# Side-chain swaps in a nanobody against an acyl carrier protein

The target is an acyl carrier protein from Streptosporangiales, and the sequence shown may be one domain of it.

Target sequence: MSGPVDVERVVHQIICDILGQTPDELGTEQPLAAHGWDSLASLEGLAVLESELGVALDLRAFHAAHTVRQMADLVAGELTLKANTR

Starting nanobody: QVQLQESGGGVVGPGGSLRLACAFSGRTDSIKAIAWFRQTPGEERDFVAAIQWSSGSTSYGDFVEGRFTITRDNAKNTVNLQMNFLKPEDTADYYCAAFLLGEGRRRSIYWGQGTQVTVSS

The target's site comprises Ser39, Leu40, Leu43, Glu44, Leu46, Ala47, Val48, Glu50, Ser51, Leu59, Arg60 and His63 in helices, and Ala56 and Leu57 in loops. Numbering runs sequentially along each chain and follows no antibody scheme.

All structures and outcomes here come from computation, and none from experiment. Each design is compared with the parent, the best sequence up to that point. Swaps are always in the nanobody, and the residues they contact are the target's.

## Design 1: Ala50Gln

Problem: Ala50, in CDR2, rests against the target's Leu43. How does glutamine fare there?

Solution: It underperforms in silico, and the parent stays. No reliable pose emerges, but a longer, polar side chain probably fits poorly against leucine.

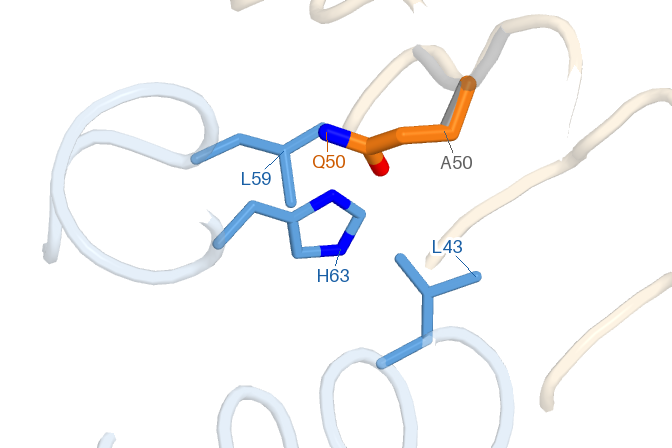
Ala50Gln laid onto the parent's pose near Leu43, Leu59 and His63, with the old side chain gray, the new one orange and target residues blue. Each close-up shows one of several predicted models, with close polar atoms joined by dashes; the description keeps to bonds found in a majority of the models.

## Design 2: Gln52Trp

Problem: Gln52, in CDR2, touches Leu46 and Leu59 and hydrogen-bonds to Glu50 and the Leu57 backbone. What does tryptophan do?

Solution: The design is predicted to bind worse and is dropped. Its placement is uncertain, though a bulky ring plausibly cannot reproduce glutamine's hydrogen bonds.

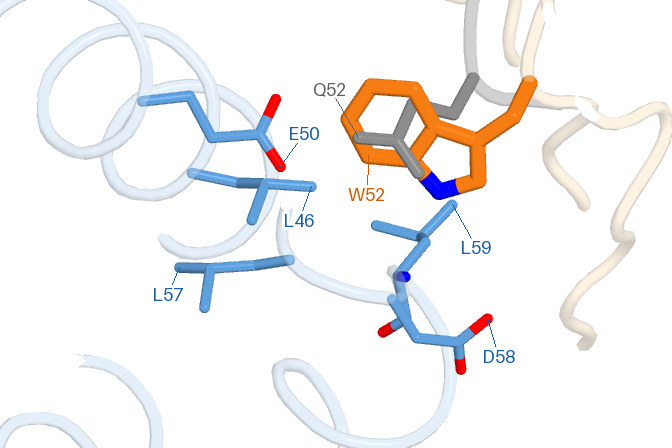
Gln52Trp with the target's Leu46, Glu50, Leu57, Asp58 and Leu59.

## Design 3: Ala50Gly

Problem: What happens when glycine removes the methyl group that Ala50 sets against Leu43?

Solution: The predicted effect is negative, so alanine stays. The model settles on no clear pose. Glycine may give up a useful nonpolar contact or loosen the backbone.

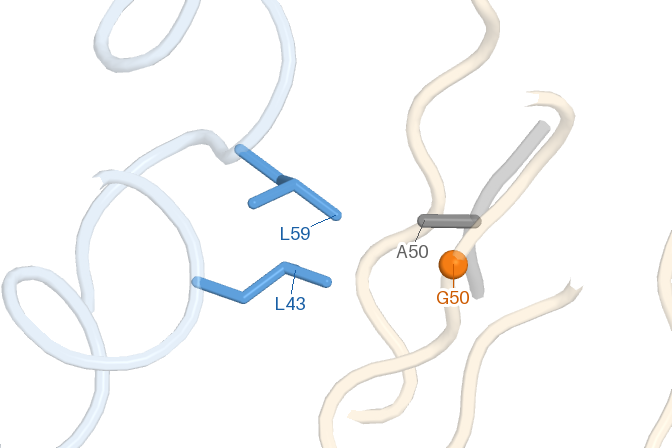
Ala50Gly beside the target's Leu43 and Leu59.

## Design 4: Ala33Ile

Problem: Ala33, in CDR1, only grazes Leu43. How does isoleucine compare?

Solution: It outperforms alanine in silico, and this design becomes the parent. Ile33 nestles against Leu43 and Leu46, probably filling hydrophobic space that alanine leaves open. The gain comes despite lost contacts from Gln52 to Leu46 and Leu101 to Ala47, and a lost salt bridge from Arg105 to Glu52.

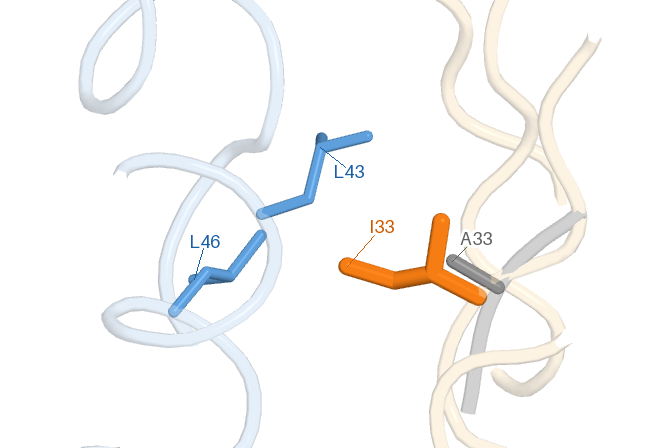
Ala33Ile beside the target's Leu43 and Leu46.

## Design 5: Ile109Val

Problem: Ile109, in CDR3, leans on Glu44. What follows from shortening it to valine?

Solution: The score is essentially unchanged, and the parent is kept. Val109 merely brushes Leu40 and Glu44, suggesting that close contact here contributes little.

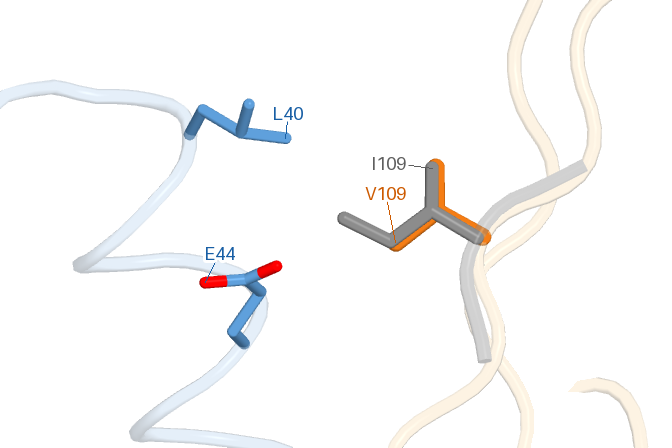
Ile109Val near the target's Leu40 and Glu44.

## Design 6: Gln52Lys/Arg105Gly/Arg107Ser

Problem: Gln52 touches Leu59 and hydrogen-bonds to Glu50 and the backbones of Leu57 and Leu59. In CDR3, Arg105 forms a salt bridge with Asp17 and touches Glu52, while Arg107 forms one with Glu44 and also touches Ile18 and Val48. What is the combined effect?

Solution: The swaps are predicted to stabilize the complex, and all are carried forward. Lys52 forms a salt bridge with Glu50 and keeps the Leu57 backbone bond. Gly105 makes little contact, and Ser107 touches and hydrogen-bonds to Glu44. Elsewhere, Phe37 gains contact with Ser39 and Leu101 with Ala47, while Ser57 loses its hydrogen bond to Asp58. The new charge pair may help, as may shedding flexible arginines, but no swap can be credited alone.

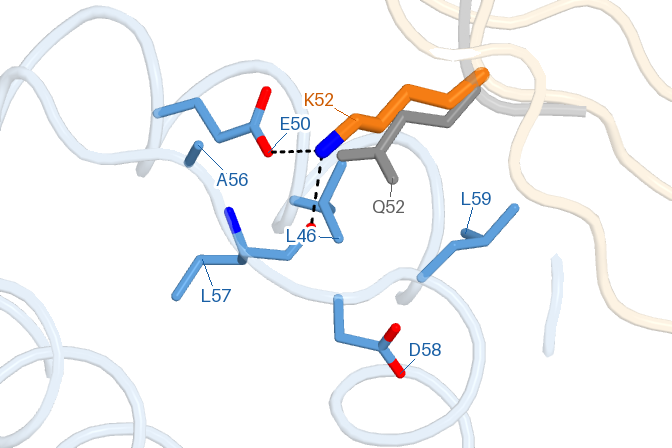
Gln52Lys with the target's Leu46, Glu50 and Ala56 through Leu59.

## Design 7: Lys52Arg/Leu101Ile/Ser107Lys

Problem: Lys52 bonds to Glu50 and the Leu57 backbone, Leu101 in CDR3 touches Ala47 and Ser51, and Ser107 hydrogen-bonds to Glu44. How does this combination compare?

Solution: It is inferior by the score and is set aside. Arg52 keeps lysine's interactions, and Ile101 adds Val48. Lys107 lies along Glu44 and Val48 without a hydrogen bond or salt bridge. That may be the cost, though the swaps are not separated here.

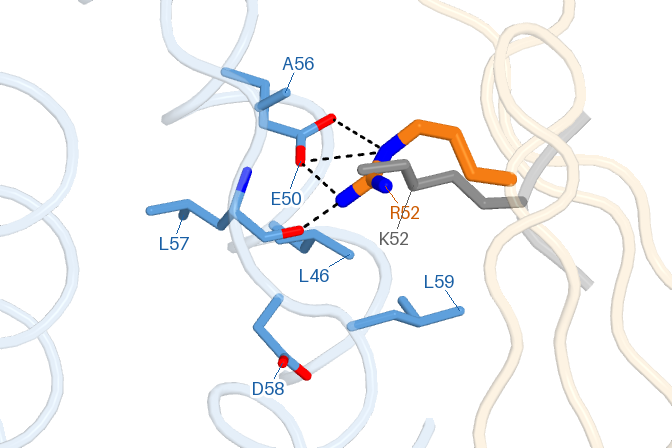
Lys52Arg with the target's Leu46, Glu50 and Ala56 through Leu59.

## Design 8: Phe99Asp

Problem: Phe99, in CDR3, covers Leu40, Leu43 and Glu44. What does aspartate do in its place?

Solution: The design is predicted to bind far worse, so the parent stands. Asp99 only skims Leu43, Glu44 and Ala47. The contact between Ala50 and Leu43 disappears, as does Ser107's hydrogen bond to Glu44. A negative charge beside both a leucine and a glutamate is probably costly.

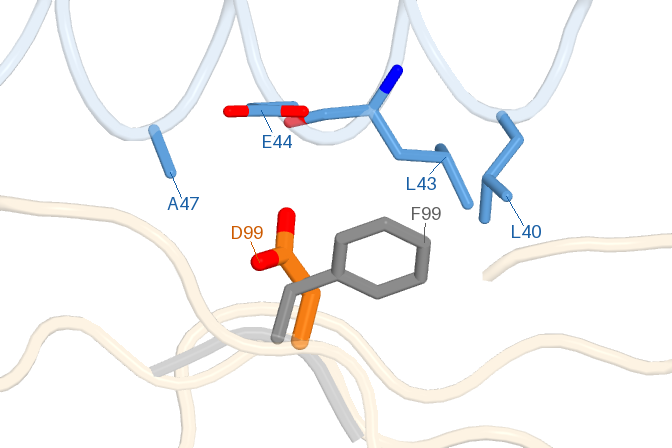
Phe99Asp near the target's Leu40, Leu43, Glu44 and Ala47.

## Design 9: Ser57Lys/Phe99Gln/Gly105Ile

Problem: Ser57, in CDR2, grazes Leu59. Phe99 covers Leu40, Leu43 and Glu44, and Gly105 sits loosely by Val48, Ser51 and Glu52. What do these swaps do together?

Solution: The predicted effect is strongly negative, and none is kept. There is no dependable pose to inspect. A polar residue at 99 is a suspect, but the other swaps may share the blame.

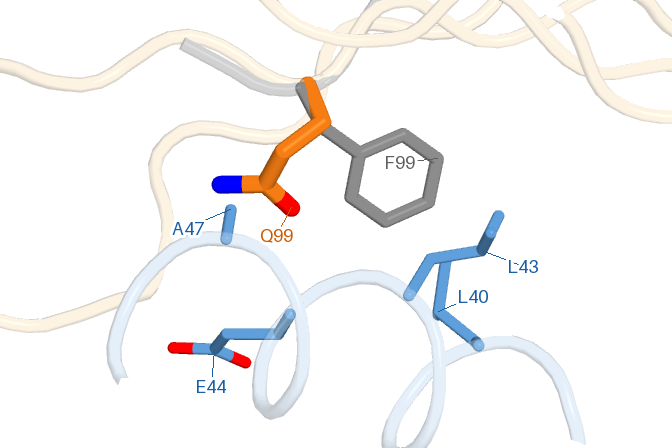
Phe99Gln near the target's Leu40, Leu43, Glu44 and Ala47.

## Design 10: Ile51Asn/Ser57Asn/Ser107Asn

Problem: Ile51 and Ser57, both in CDR2, have only slight contact with Leu59, and Ser107 hydrogen-bonds to Glu44. How does asparagine at each position fare?

Solution: The design is about level with the parent in silico and does not replace it. Asn51 remains peripheral, while Asn57 touches Leu59 and hydrogen-bonds to its backbone and to Asp58. Asn107 loses the bond to Glu44, and Leu101 loses contact with Ser51. Gains and losses may cancel.

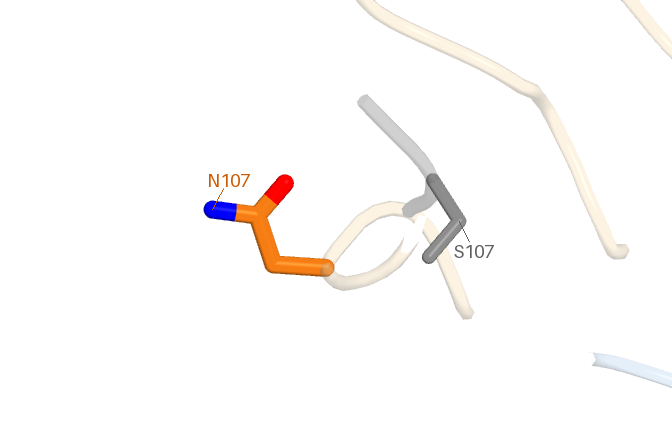
Ser107Asn, with the parent laid onto the new pose and no target residue close enough to be drawn.

## Design 11: Ala35Trp/Ile33Phe/Ala50Val

Problem: In CDR1, Ile33 meets Leu43 and Leu46, and Ala35 grazes Leu43. Ala50 also rests on Leu43. What comes of enlarging them all?

Solution: The swaps are predicted to destabilize the complex severely and are discarded. No convincing pose is found. Crowding around Leu43 is a likely cause, though no single swap can be blamed.

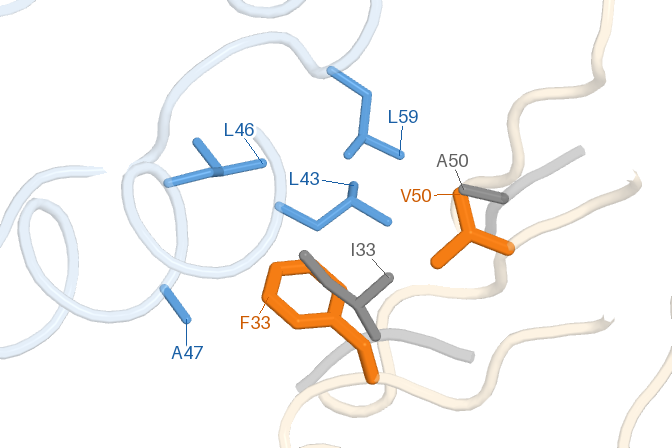
Ile33Phe and Ala50Val with the target's Leu43, Leu46, Ala47 and Leu59.

## Design 12: Ile33Thr

Problem: Ile33 lies against Leu43 and Leu46. How does threonine, also branched, compare?

Solution: Threonine underperforms in silico, and isoleucine stays. Thr33 hardly reaches either leucine. Like alanine, it seems too small for the space, and its hydroxyl is poorly suited to these neighbors.

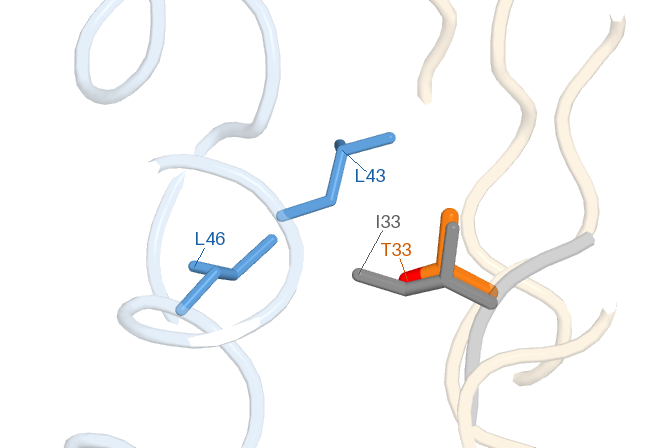
Ile33Thr beside the target's Leu43 and Leu46.

## Design 13: Phe99Val

Problem: Phe99 spreads its ring over Leu40, Leu43 and Glu44. What does valine do there?

Solution: This design is predicted to bind better and becomes the parent. Val99 only brushes Leu43, Glu44 and Ala47, so contacts do not explain the gain. Aspartate makes similarly light contact yet fares far worse, which suggests that being nonpolar matters more here than being large.

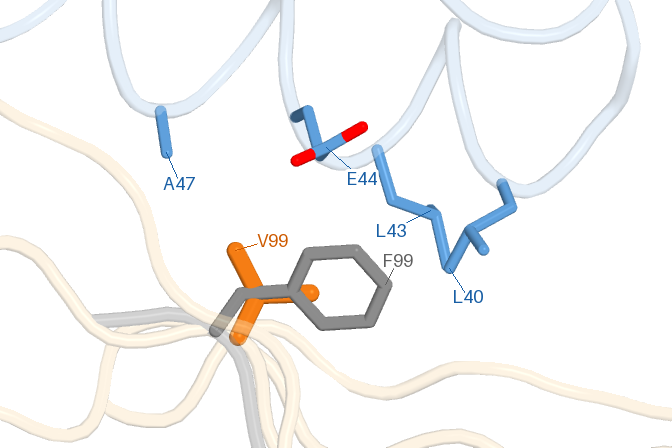
Phe99Val near the target's Leu40, Leu43, Glu44 and Ala47.

## Design 14: Ser107Phe

Problem: Ser107 hydrogen-bonds to Glu44. What is the effect of phenylalanine?

Solution: The swap is inferior by the score and is not kept. Phe107 finds no lasting contact with the target, so it appears to give up a polar interaction for nothing in return.

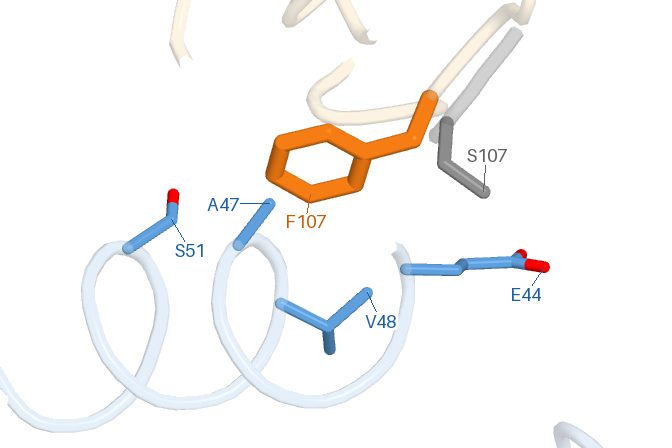
Ser107Phe with the target's Glu44, Ala47, Val48 and Ser51.

## Design 15: Leu101Ile

Problem: Leu101 now touches Ala47, Val48 and Ser51. How does its isomer fare as a lone swap?

Solution: The predicted effect is positive, making this the new parent. Ile101 touches the same residues, so any better fit is subtle. Elsewhere, Lys52 settles against Glu50, and Ile109 loses contact with Glu44. Design 7's setback may therefore stem from its other swaps, although its parent differs.

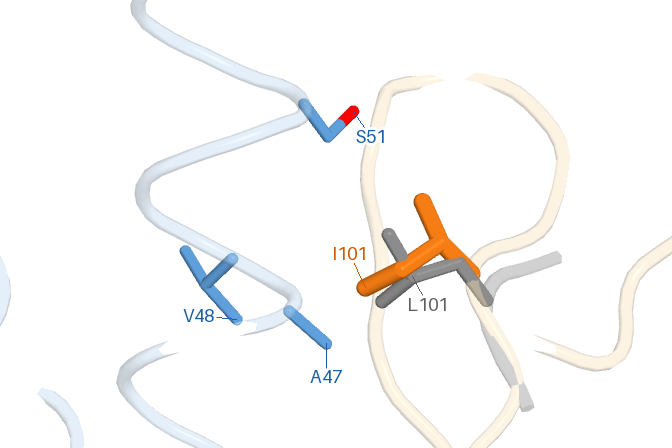
Leu101Ile against the target's Ala47, Val48 and Ser51.

## Design 16: Ser107Tyr

Problem: Ser107 touches Glu44 and hydrogen-bonds to it. What does tyrosine, which also bears a hydroxyl, do?

Solution: Tyrosine is predicted to destabilize the complex, so serine remains. Tyr107 lies against Glu44 and Val48, and Ile109 regains contact with Glu44, but the hydrogen bond is gone. The added contact apparently does not make up for replacing a small polar group with a ring.

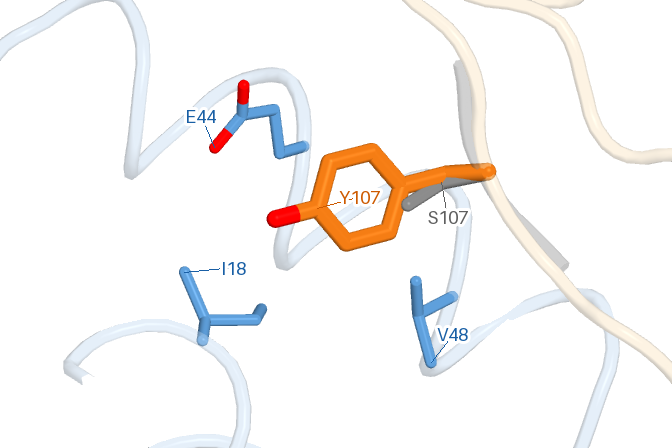
Ser107Tyr with the target's Ile18, Glu44 and Val48.

## What this target wants from a binder

The best is design 15, which carries Ala33Ile/Gln52Lys/Phe99Val/Leu101Ile/Arg105Gly/Arg107Ser. It far outperforms the starting nanobody in silico, and its interface is modelled with confidence.

Final nanobody: QVQLQESGGGVVGPGGSLRLACAFSGRTDSIKIIAWFRQTPGEERDFVAAIKWSSGSTSYGDFVEGRFTITRDNAKNTVNLQMNFLKPEDTADYYCAAVLIGEGGRSSIYWGQGTQVTVSS

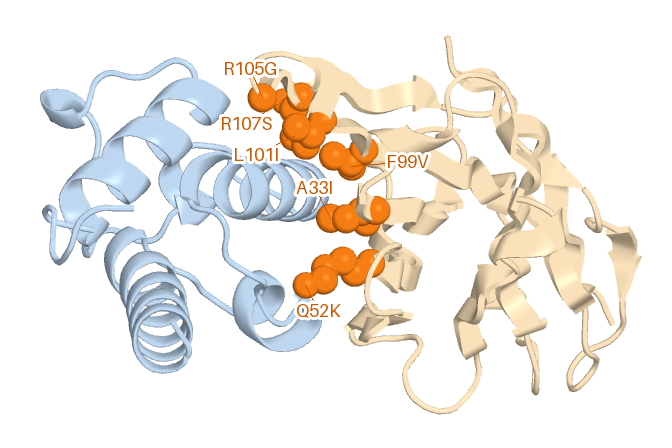
The final complex, with the target pale blue, the nanobody pale orange and side chains that differ from the start as orange spheres.

The predictions favor nonpolar side chains of measured size over the target's hydrophobic face: Ile33 and Ala50 against Leu43, Val99 nearby, and Ile101 across Ala47, Val48 and Ser51. Nanobody residues Phe37, Ile109 and Trp111 cover Leu40, although valine serves about as well at 109. Never swapped, the nanobody's Lys32 meets Ala47, Phe47 meets Ser39 and His63, and Ser59 touches Leu59 and hydrogen-bonds to His63.

At the target's glutamates, the predictions favor a hydrogen-bond donor at 52, where lysine pairs with Glu50 and the Leu57 backbone, and a small polar residue at 107, beside Glu44. Lys52, Gly105 and Ser107 arrive together, so their separate contributions remain uncertain.

The predictions disfavor glycine or glutamine at 50, alanine or threonine at 33, a negative charge at 99, aromatic rings at 52 or 107, and enlarging several residues around Leu43 at once.